The starting design was a helical minibinder of 89 residues, modelled against a DUF2116 family Zn-ribbon domain-containing protein. It lay with its third helix across the target's strands, flanked by its second and fourth helices.

Target sequence: MSTEERTCLECDTPLRGRMDQKFCSDQCRNSYHNRMNSDANKLMRNINNALRKNRRILAELNPDGKARVRRDVLARKGFNFNYYTNIYQTKSGTTYYFCYDQGYIISDEKYFTLVKKEEYID

Starting design: GVEELLKEIERIFKVYGFEKDFEEFYKRFFSLKKEVKEKFDDEPAYFIFLQIYIPVDFILDSNLSKEKKKKKLKKVYKERREYVKALAQ

Structure prediction before any mutation:
Amino acid sequence: MSTEERTCLECDTPLRGRMDQKFCSDQCRNSYHNRMNSDANKLMRNINNALRKNRRILAELNPDGKARVRRDVLARKGFNFNYYTNIYQTKSGTTYYFCYDQGYIISDEKYFTLVKKEEYID
Amino acid sequence: GVEELLKEIERIFKVYGFEKDFEEFYKRFFSLKKEVKEKFDDEPAYFIFLQIYIPVDFILDSNLSKEKKKKKLKKVYKERREYVKALAQ
Repeated sequence: MSTEERTCLECDTPLRGRMDQKFCSDQCRNSYHNRMNSDANKLMRNINNALRKNRRILAELNPDGKARVRRDVLARKGFNFNYYTNIYQTKSGTTYYFCYDQGYIISDEKYFTLVKKEEYID
Repeated sequence: GVEELLKEIERIFKVYGFEKDFEEFYKRFFSLKKEVKEKFDDEPAYFIFLQIYIPVDFILDSNLSKEKKKKKLKKVYKERREYVKALAQ
């Protein structure tokens, strides 16, 4: 059976003070908060970079708004299938995925059909 | 075949879309998508159909007035019918 021990959130030094103490020093508290803020900003930048890359890939492959592309072509260009900005589902039940203004539907296991929403409405 | 598909698309547009009943057009067009996908999955015919289907789907789902929807549907059919015919060769 292991015994739980209160430790500093930054350096893991055992804490002996009040039960609400989270850090062994002001230096560790400041380092922890600076690191957490930096890590959060890095995460958001990395996701935004992936979304911008996805958008760029879709735009390059779909200059005329009418392209069909193989899934493995997207993968080889570095498309990240986990990232999109929004999903648009019509009353027909068709689901469109968008990386900003560049979208697609998954036609089948092998093919994506690329779409540009603005072309149809405006 | 693709020729039969094009004839059915033309019939749906002319009978239901421009003249009579957007709700019936909507129902008929979505039924056709299901049939085309089942029959032509992974084939060029399904992709060709989607070139008409996708803009129609967006137009019908929009907040545009009925008259503006009619105008855009006519434009889509004219522009994409000839392109789809060329691709079907």

On binder helix 3, I54, P55 and F58 met a largely hydrophobic patch formed by target Y88, Y96, F98, V115 and Y120. Binder Y53, D57 and D61 made hydrogen bonds around the target's K91–S92 loop, while binder F47, Q51, R80 and Y83 lay against target K66 or R68. All structures and changes in binding described here were computed, not measured. Each design was made from, and compared with, the best one so far, called the template.

L73I raised predicted affinity and became the template. Neither side chain at this helix 4 position touched the target steadily. Binder F47 gained contact with target T113, so the effect may have been indirect.

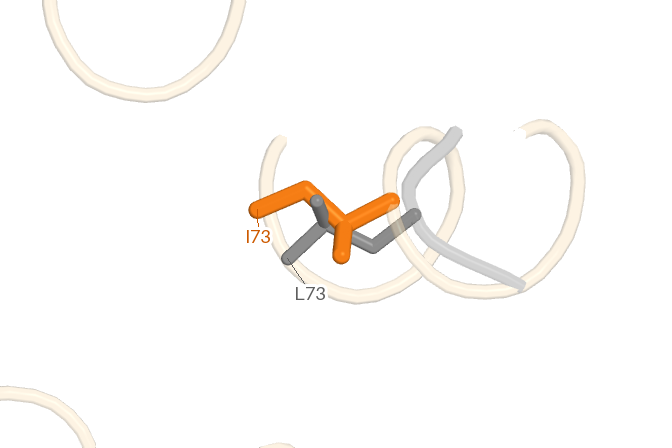
L73I, with the old side chain gray and the new one orange; target residues, blue in the close-ups, are too distant to appear here. In every panel, a dashed line is a polar contact in that particular model; the discussion ignores those that don't recur across predictions.

With Y26E/F29L/Y53F the modelled interface improved, and all three replacements were carried forward. On helix 2, Y26 had only grazed target K91, whereas E26 lay against it and formed a salt bridge. Position 29 stayed clear of the target. F53, lacking the hydroxyl, gave up hydrogen bonds to target S92 and T94. Binder F30 and the L60 backbone also engaged target K91, although binder K72 lost a salt bridge to target D122. A better hold on the lysine may have outweighed the losses.

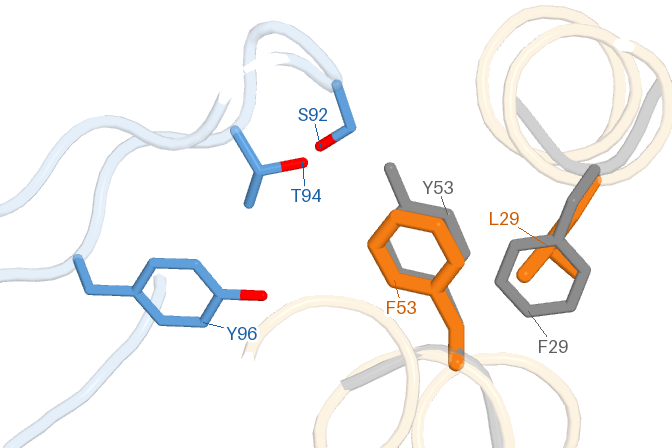
Y53F and F29L, with target S92, T94 and Y96.

P55I was predicted to be very harmful. The proline had rested against target Y120, and with isoleucine the binder could not be placed reliably. A compact ring may fit there better than a branched chain, or proline may give helix 3 a shape that suits the target.

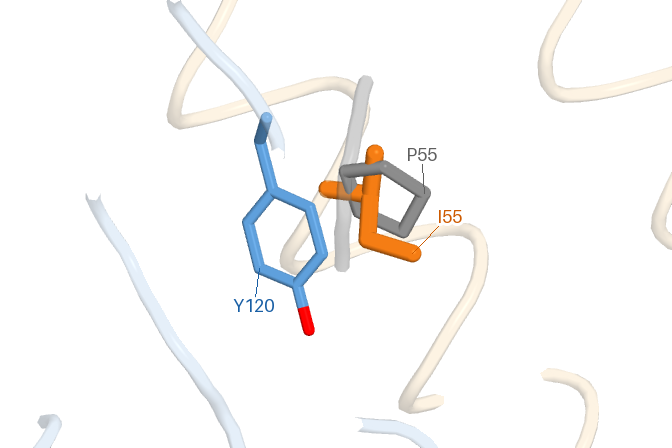
P55I laid onto the template's pose, with target Y120.

Predicted affinity fell with E26L. Leucine cannot form a salt bridge and made no lasting contact with target K91, which also lost its contacts with binder F30 and L60. This single replacement suggested that the glutamate helps secure the loop through its charge.

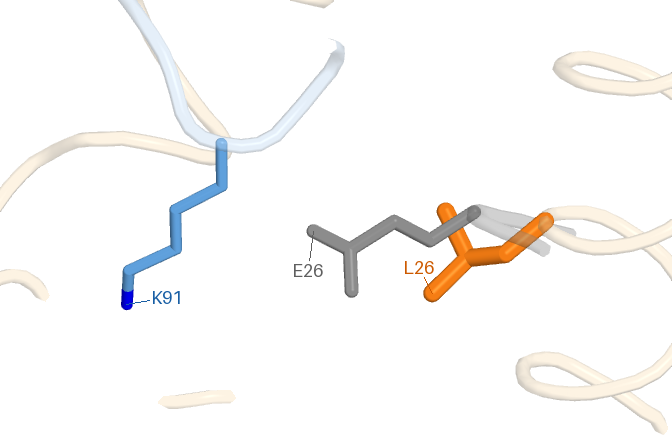
E26L, with target K91.

The modelled interface deteriorated sharply with Y46V/F53I/D57R, leaving no dependable pose. Y46 had lain against target S107, F53 had made only light contact, and D57 had hydrogen-bonded to target T90, S92 and Y96. A long, positive arginine seems a poor substitute among those hydroxyls, though it was not tested alone.

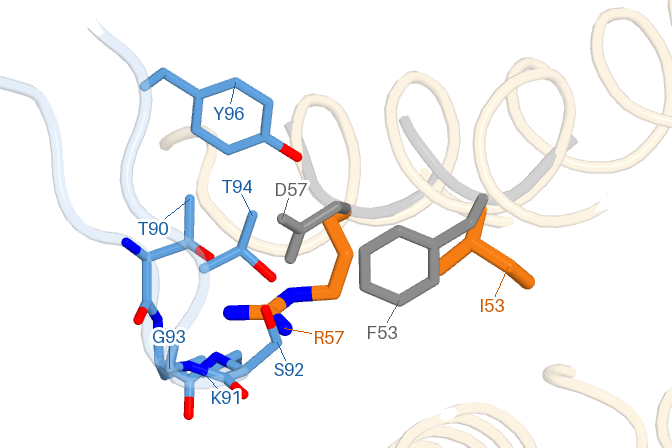
D57R and F53I laid onto the template's pose, with target T90, S92, T94 and Y96.

K37L/I54Y/D61H sent predicted affinity steeply down, and the binder's placement became uncertain. K37 had donated a hydrogen bond to the backbone of target S107, which a leucine side chain cannot do. Tyrosine may have crowded the space I54 filled between target Y96, I105, V115 and Y120, and histidine may not have reproduced the bonds from D61 to target Y88 and the K91 backbone.

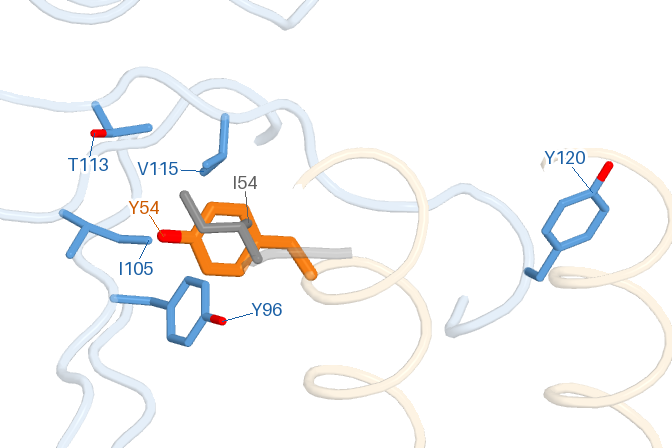
I54Y, with target Y96, I105, V115 and Y120.

For E26D/F30D/Y83E the prediction was strongly unfavorable, with no convincing complex. Aspartate kept the charge of E26 but shortened its reach toward target K91. The other replacements removed aromatic rings, that of F30 from target K91 and S92 and that of Y83 from target K66. Added negative charge near these lysines apparently did not compensate.

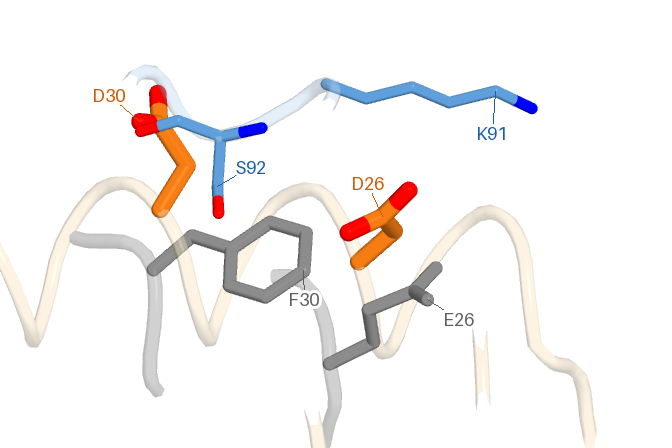
F30D and E26D, with target K91 and S92.

D57T was enough to make predicted affinity fall drastically, and no reliable pose remained. The aspartate carboxylate had accepted hydrogen bonds from target T90, S92 and Y96. Threonine's lone hydroxyl probably cannot serve that whole cluster, consistent with the loss when arginine occupied this position.

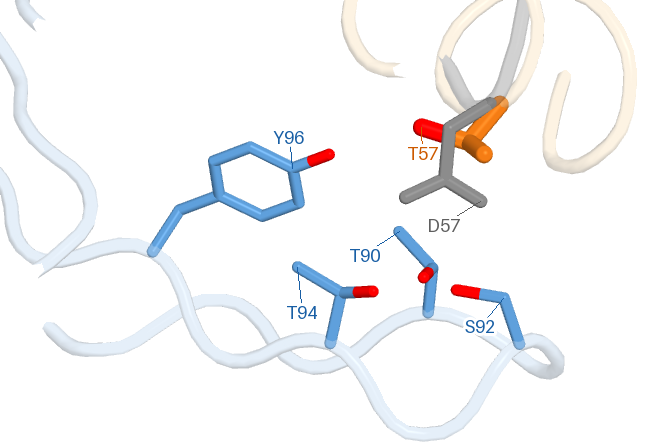
D57T laid onto the template's pose, with target T90, S92 and Y96.

P55Y/D61E/K72Q was predicted to do severe harm and left the binding mode unresolved. Tyrosine put a large ring where proline had met target Y120, and glutamate lengthened the acid that had bonded to target Y88 and K91. K72 had bonded to the backbone of target I121. Given the result for P55I, losing the proline could have been sufficient.

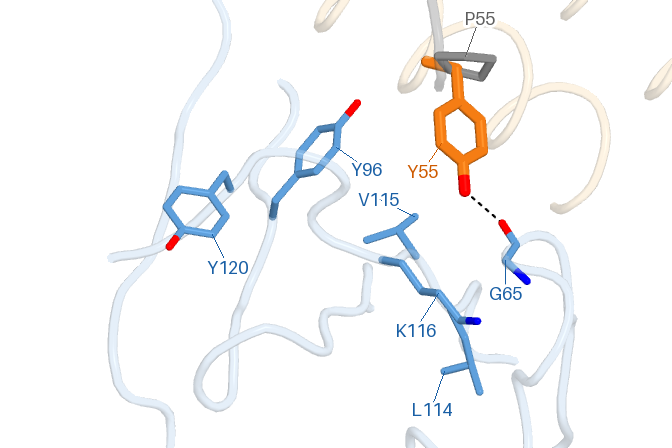
P55Y, with target Y96, V115 and Y120.

F47W/D61F/Y83W lowered predicted affinity. W47 gained a hydrogen bond to the backbone of target K66 and stayed against R68, but lost the phenylalanine's contacts with target A67 and T113. F61 lay along target Y88, Q89 and T90 without the aspartate's hydrogen bonds, and W83 touched target K66 as the tyrosine had. Backbone hydrogen bonds involving binder Q51 and L60 also disappeared, so larger rings seemed not to repay the lost polar contacts.

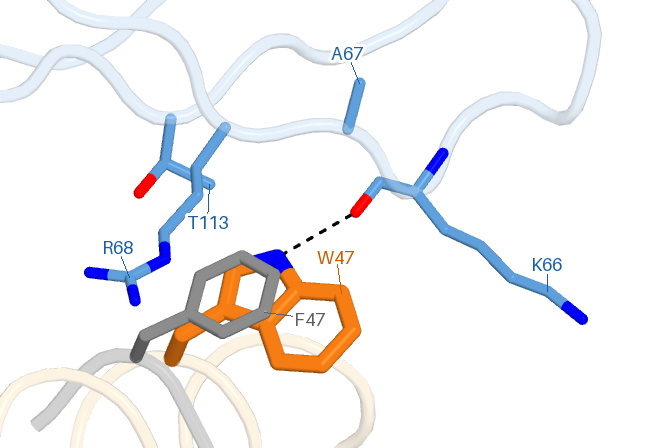
F47W, with target K66, A67, R68 and T113.

R28H/P44N/Y46E was predicted to be helpful and became the new template. At the start of helix 3, P44 had merely brushed target R68, whereas N44 hydrogen-bonded to it. E46 turned the tyrosine's simple contact with target S107 into a hydrogen bond, and position 28 remained off the interface. Binder L50 reached target I105, while binder K33 left target T94 and binder E43 lost a salt bridge to target R68. Hydrogen-bond acceptors plausibly suit this polar edge, though no replacement could be credited individually.

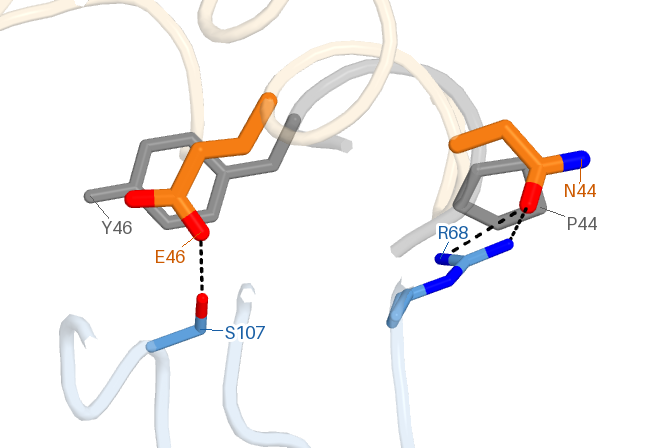
Y46E and P44N, with target R68 and S107.

Under L50K/F58E/R80E the modelled interface deteriorated greatly, and no pose could be trusted. L50 had covered target I105 and T113, and F58 had nestled among target Y88, Y96, F98 and Y120. Burying charges on these surfaces would be costly. Reversing the charge of R80, which had only skimmed target K66 and Y120, may also have contributed.

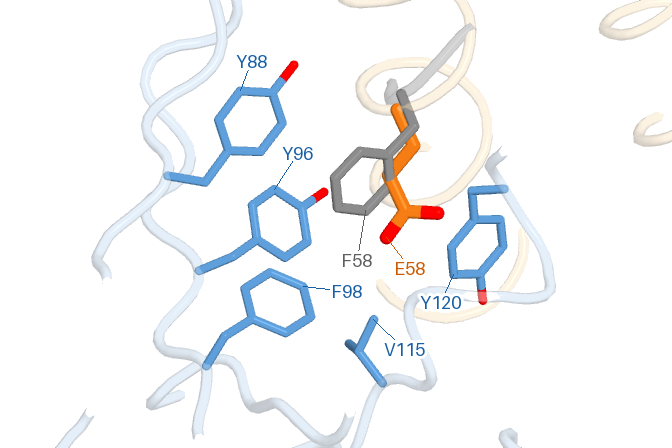
F58E laid onto the template's pose, with target Y88, Y96, F98 and Y120.

A large fall in predicted affinity followed E46K/I54G/D61E, with no settled placement. Lysine replaced the acid bonded to target S107, and position 61 was again lengthened. Glycine removed the side chain covering target Y96, I105 and V115, probably leaving a cavity and loosening the helix.

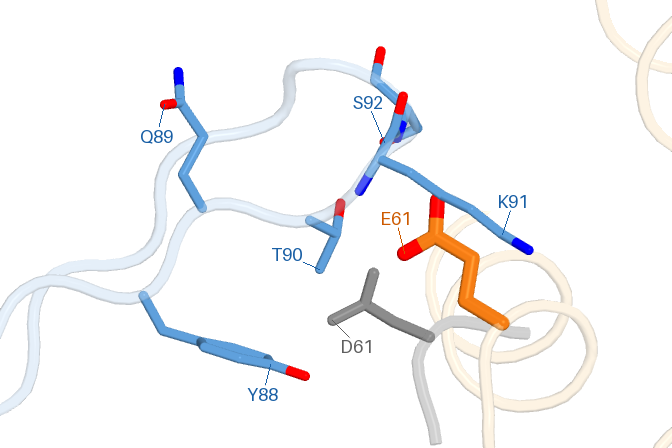
D61E laid onto the template's pose, with target Y88, T90 and K91.

F30R/I54N/F58Q was also predicted to be highly damaging, and gave no credible pose. Arginine brought a positive charge to where F30 had touched target K91. The amides at 54 and 58 replaced the nonpolar side chains on the hydrophobic patch, which likely cost much of the burial there.

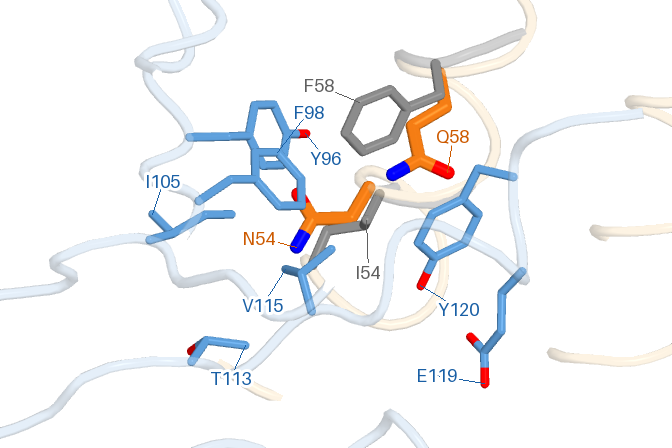
F58Q and I54N laid onto the template's pose, with target Y96, F98, V115 and Y120.

The modelled interface deteriorated with F47S/Q51E/D61A. E51 added a salt bridge to target K66, which the glutamine had simply touched. However, S47 kept only a faint contact with that lysine, where phenylalanine had spanned target K66, A67, R68 and T113. A61 still touched target Y88 and T90 but lost the aspartate's hydrogen bonds, and those of binder E46 and L60 went too. The new charge pair apparently could not offset these losses.

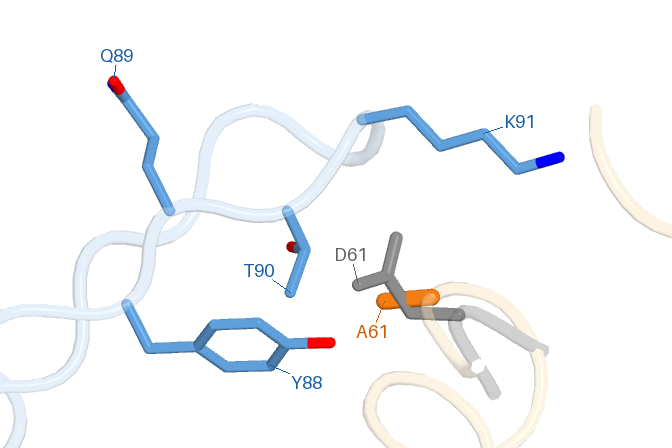
D61A, with target Y88, T90 and K91.

R80Q made predicted affinity drop steeply. The arginine, on helix 4, had touched target K66 and Y120 only lightly, and glutamine made no steady contact, which hardly explains so large an effect. Contacts also changed on helix 2, where binder E26 and F30 lost target K91 and binder K37 lost target S107, while new ones formed with target S92 and G93. The arginine may help position the binder indirectly.

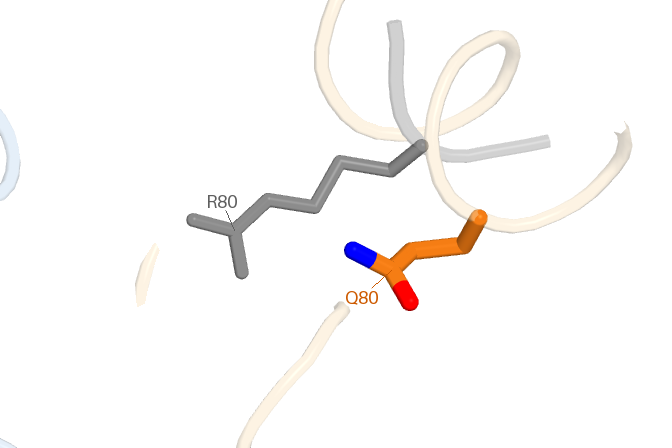
R80Q, with the old binder laid onto the new pose and no target residue near enough to draw.

K37R/E46M/L50V proved very harmful in the prediction, leaving the binder without a well-defined position. Arginine changed the shape of the donor to the target S107 backbone, and methionine removed the carboxylate bonded to that serine. Valine may have been too short to cover target I105 and T113 as leucine had.

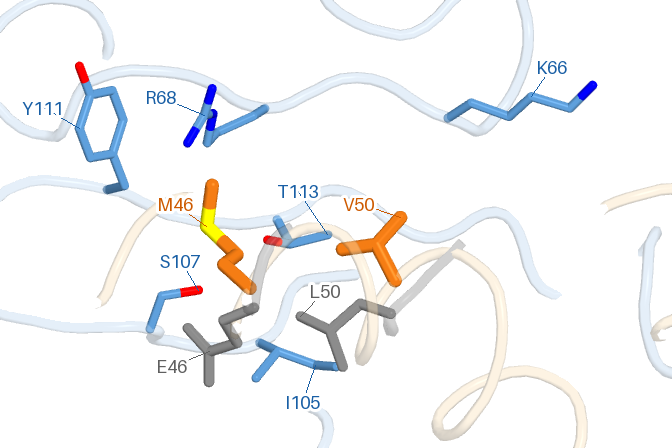
L50V and E46M laid onto the template's pose, with target I105, S107 and T113.

With F53S/I54L/D57H, predicted affinity plunged and the pose was again unreliable. Serine removed a ring lying loosely beside target S92, T94 and Y96, and leucine altered the branching at 54. Histidine displaced the carboxylate that served target T90, S92 and Y96. Since D57T alone had been so costly, nothing firm could be concluded about the other replacements.

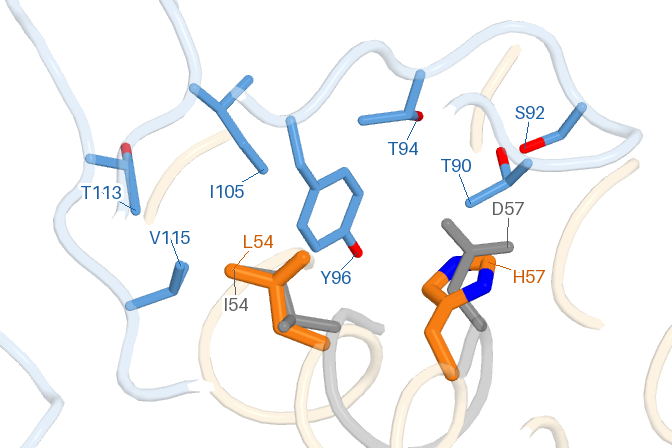
I54L and D57H, with target T90, S92, Y96 and V115.

I54T caused a major deterioration of the modelled interface. Threonine hydrogen-bonded to target Y96 and still touched V115, but no longer reached target I105. The binder shifted, losing contacts from F30 to target K91, K37 to target S107 and N44 to target R68. Isoleucine's nonpolar bulk and shape appeared to matter more than an added hydrogen bond.

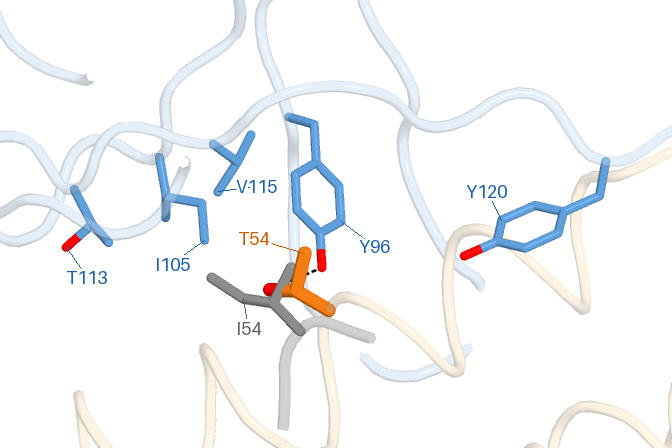
I54T, with target Y96, I105 and V115.

The best design overall combined L73I, Y26E/F29L/Y53F and R28H/P44N/Y46E. Its predicted affinity was far above that of the starting design, and its interface was modelled with confidence.

Final design: GVEELLKEIERIFKVYGFEKDFEEFEKHLFSLKKEVKEKFDDENAEFIFLQIFIPVDFILDSNLSKEKKKKKIKKVYKERREYVKALAQ

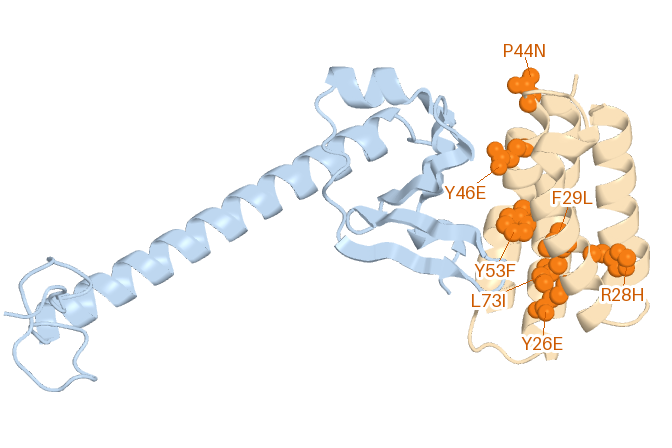
The final complex, with the target pale blue, the binder pale orange and side chains that differ from the start as orange spheres.

For this target, the predictions favored a closely fitted nonpolar center with polar partners around it. The center was binder I54 over target Y96, I105 and V115, with P55 against target Y120 and F58 among the target's aromatic rings, extended by F47 and L50. At the target's K91–S92 loop they favored acids: D57 for the cluster of hydroxyls, E26 for the lysine's charge, and D61 for target Y88 and the loop backbone. Binder N44 and E46 supplied hydrogen bonds to target R68 and S107 at the other edge.

Single replacements supported keeping binder E26, I54, P55, D57 and, despite its slight contact, R80, while the evidence for the other interface positions came from combined changes. The predictions argued against putting polar or charged side chains in the center, resizing the residues that fit there, and trading the acids at the loop for nonpolar or basic groups.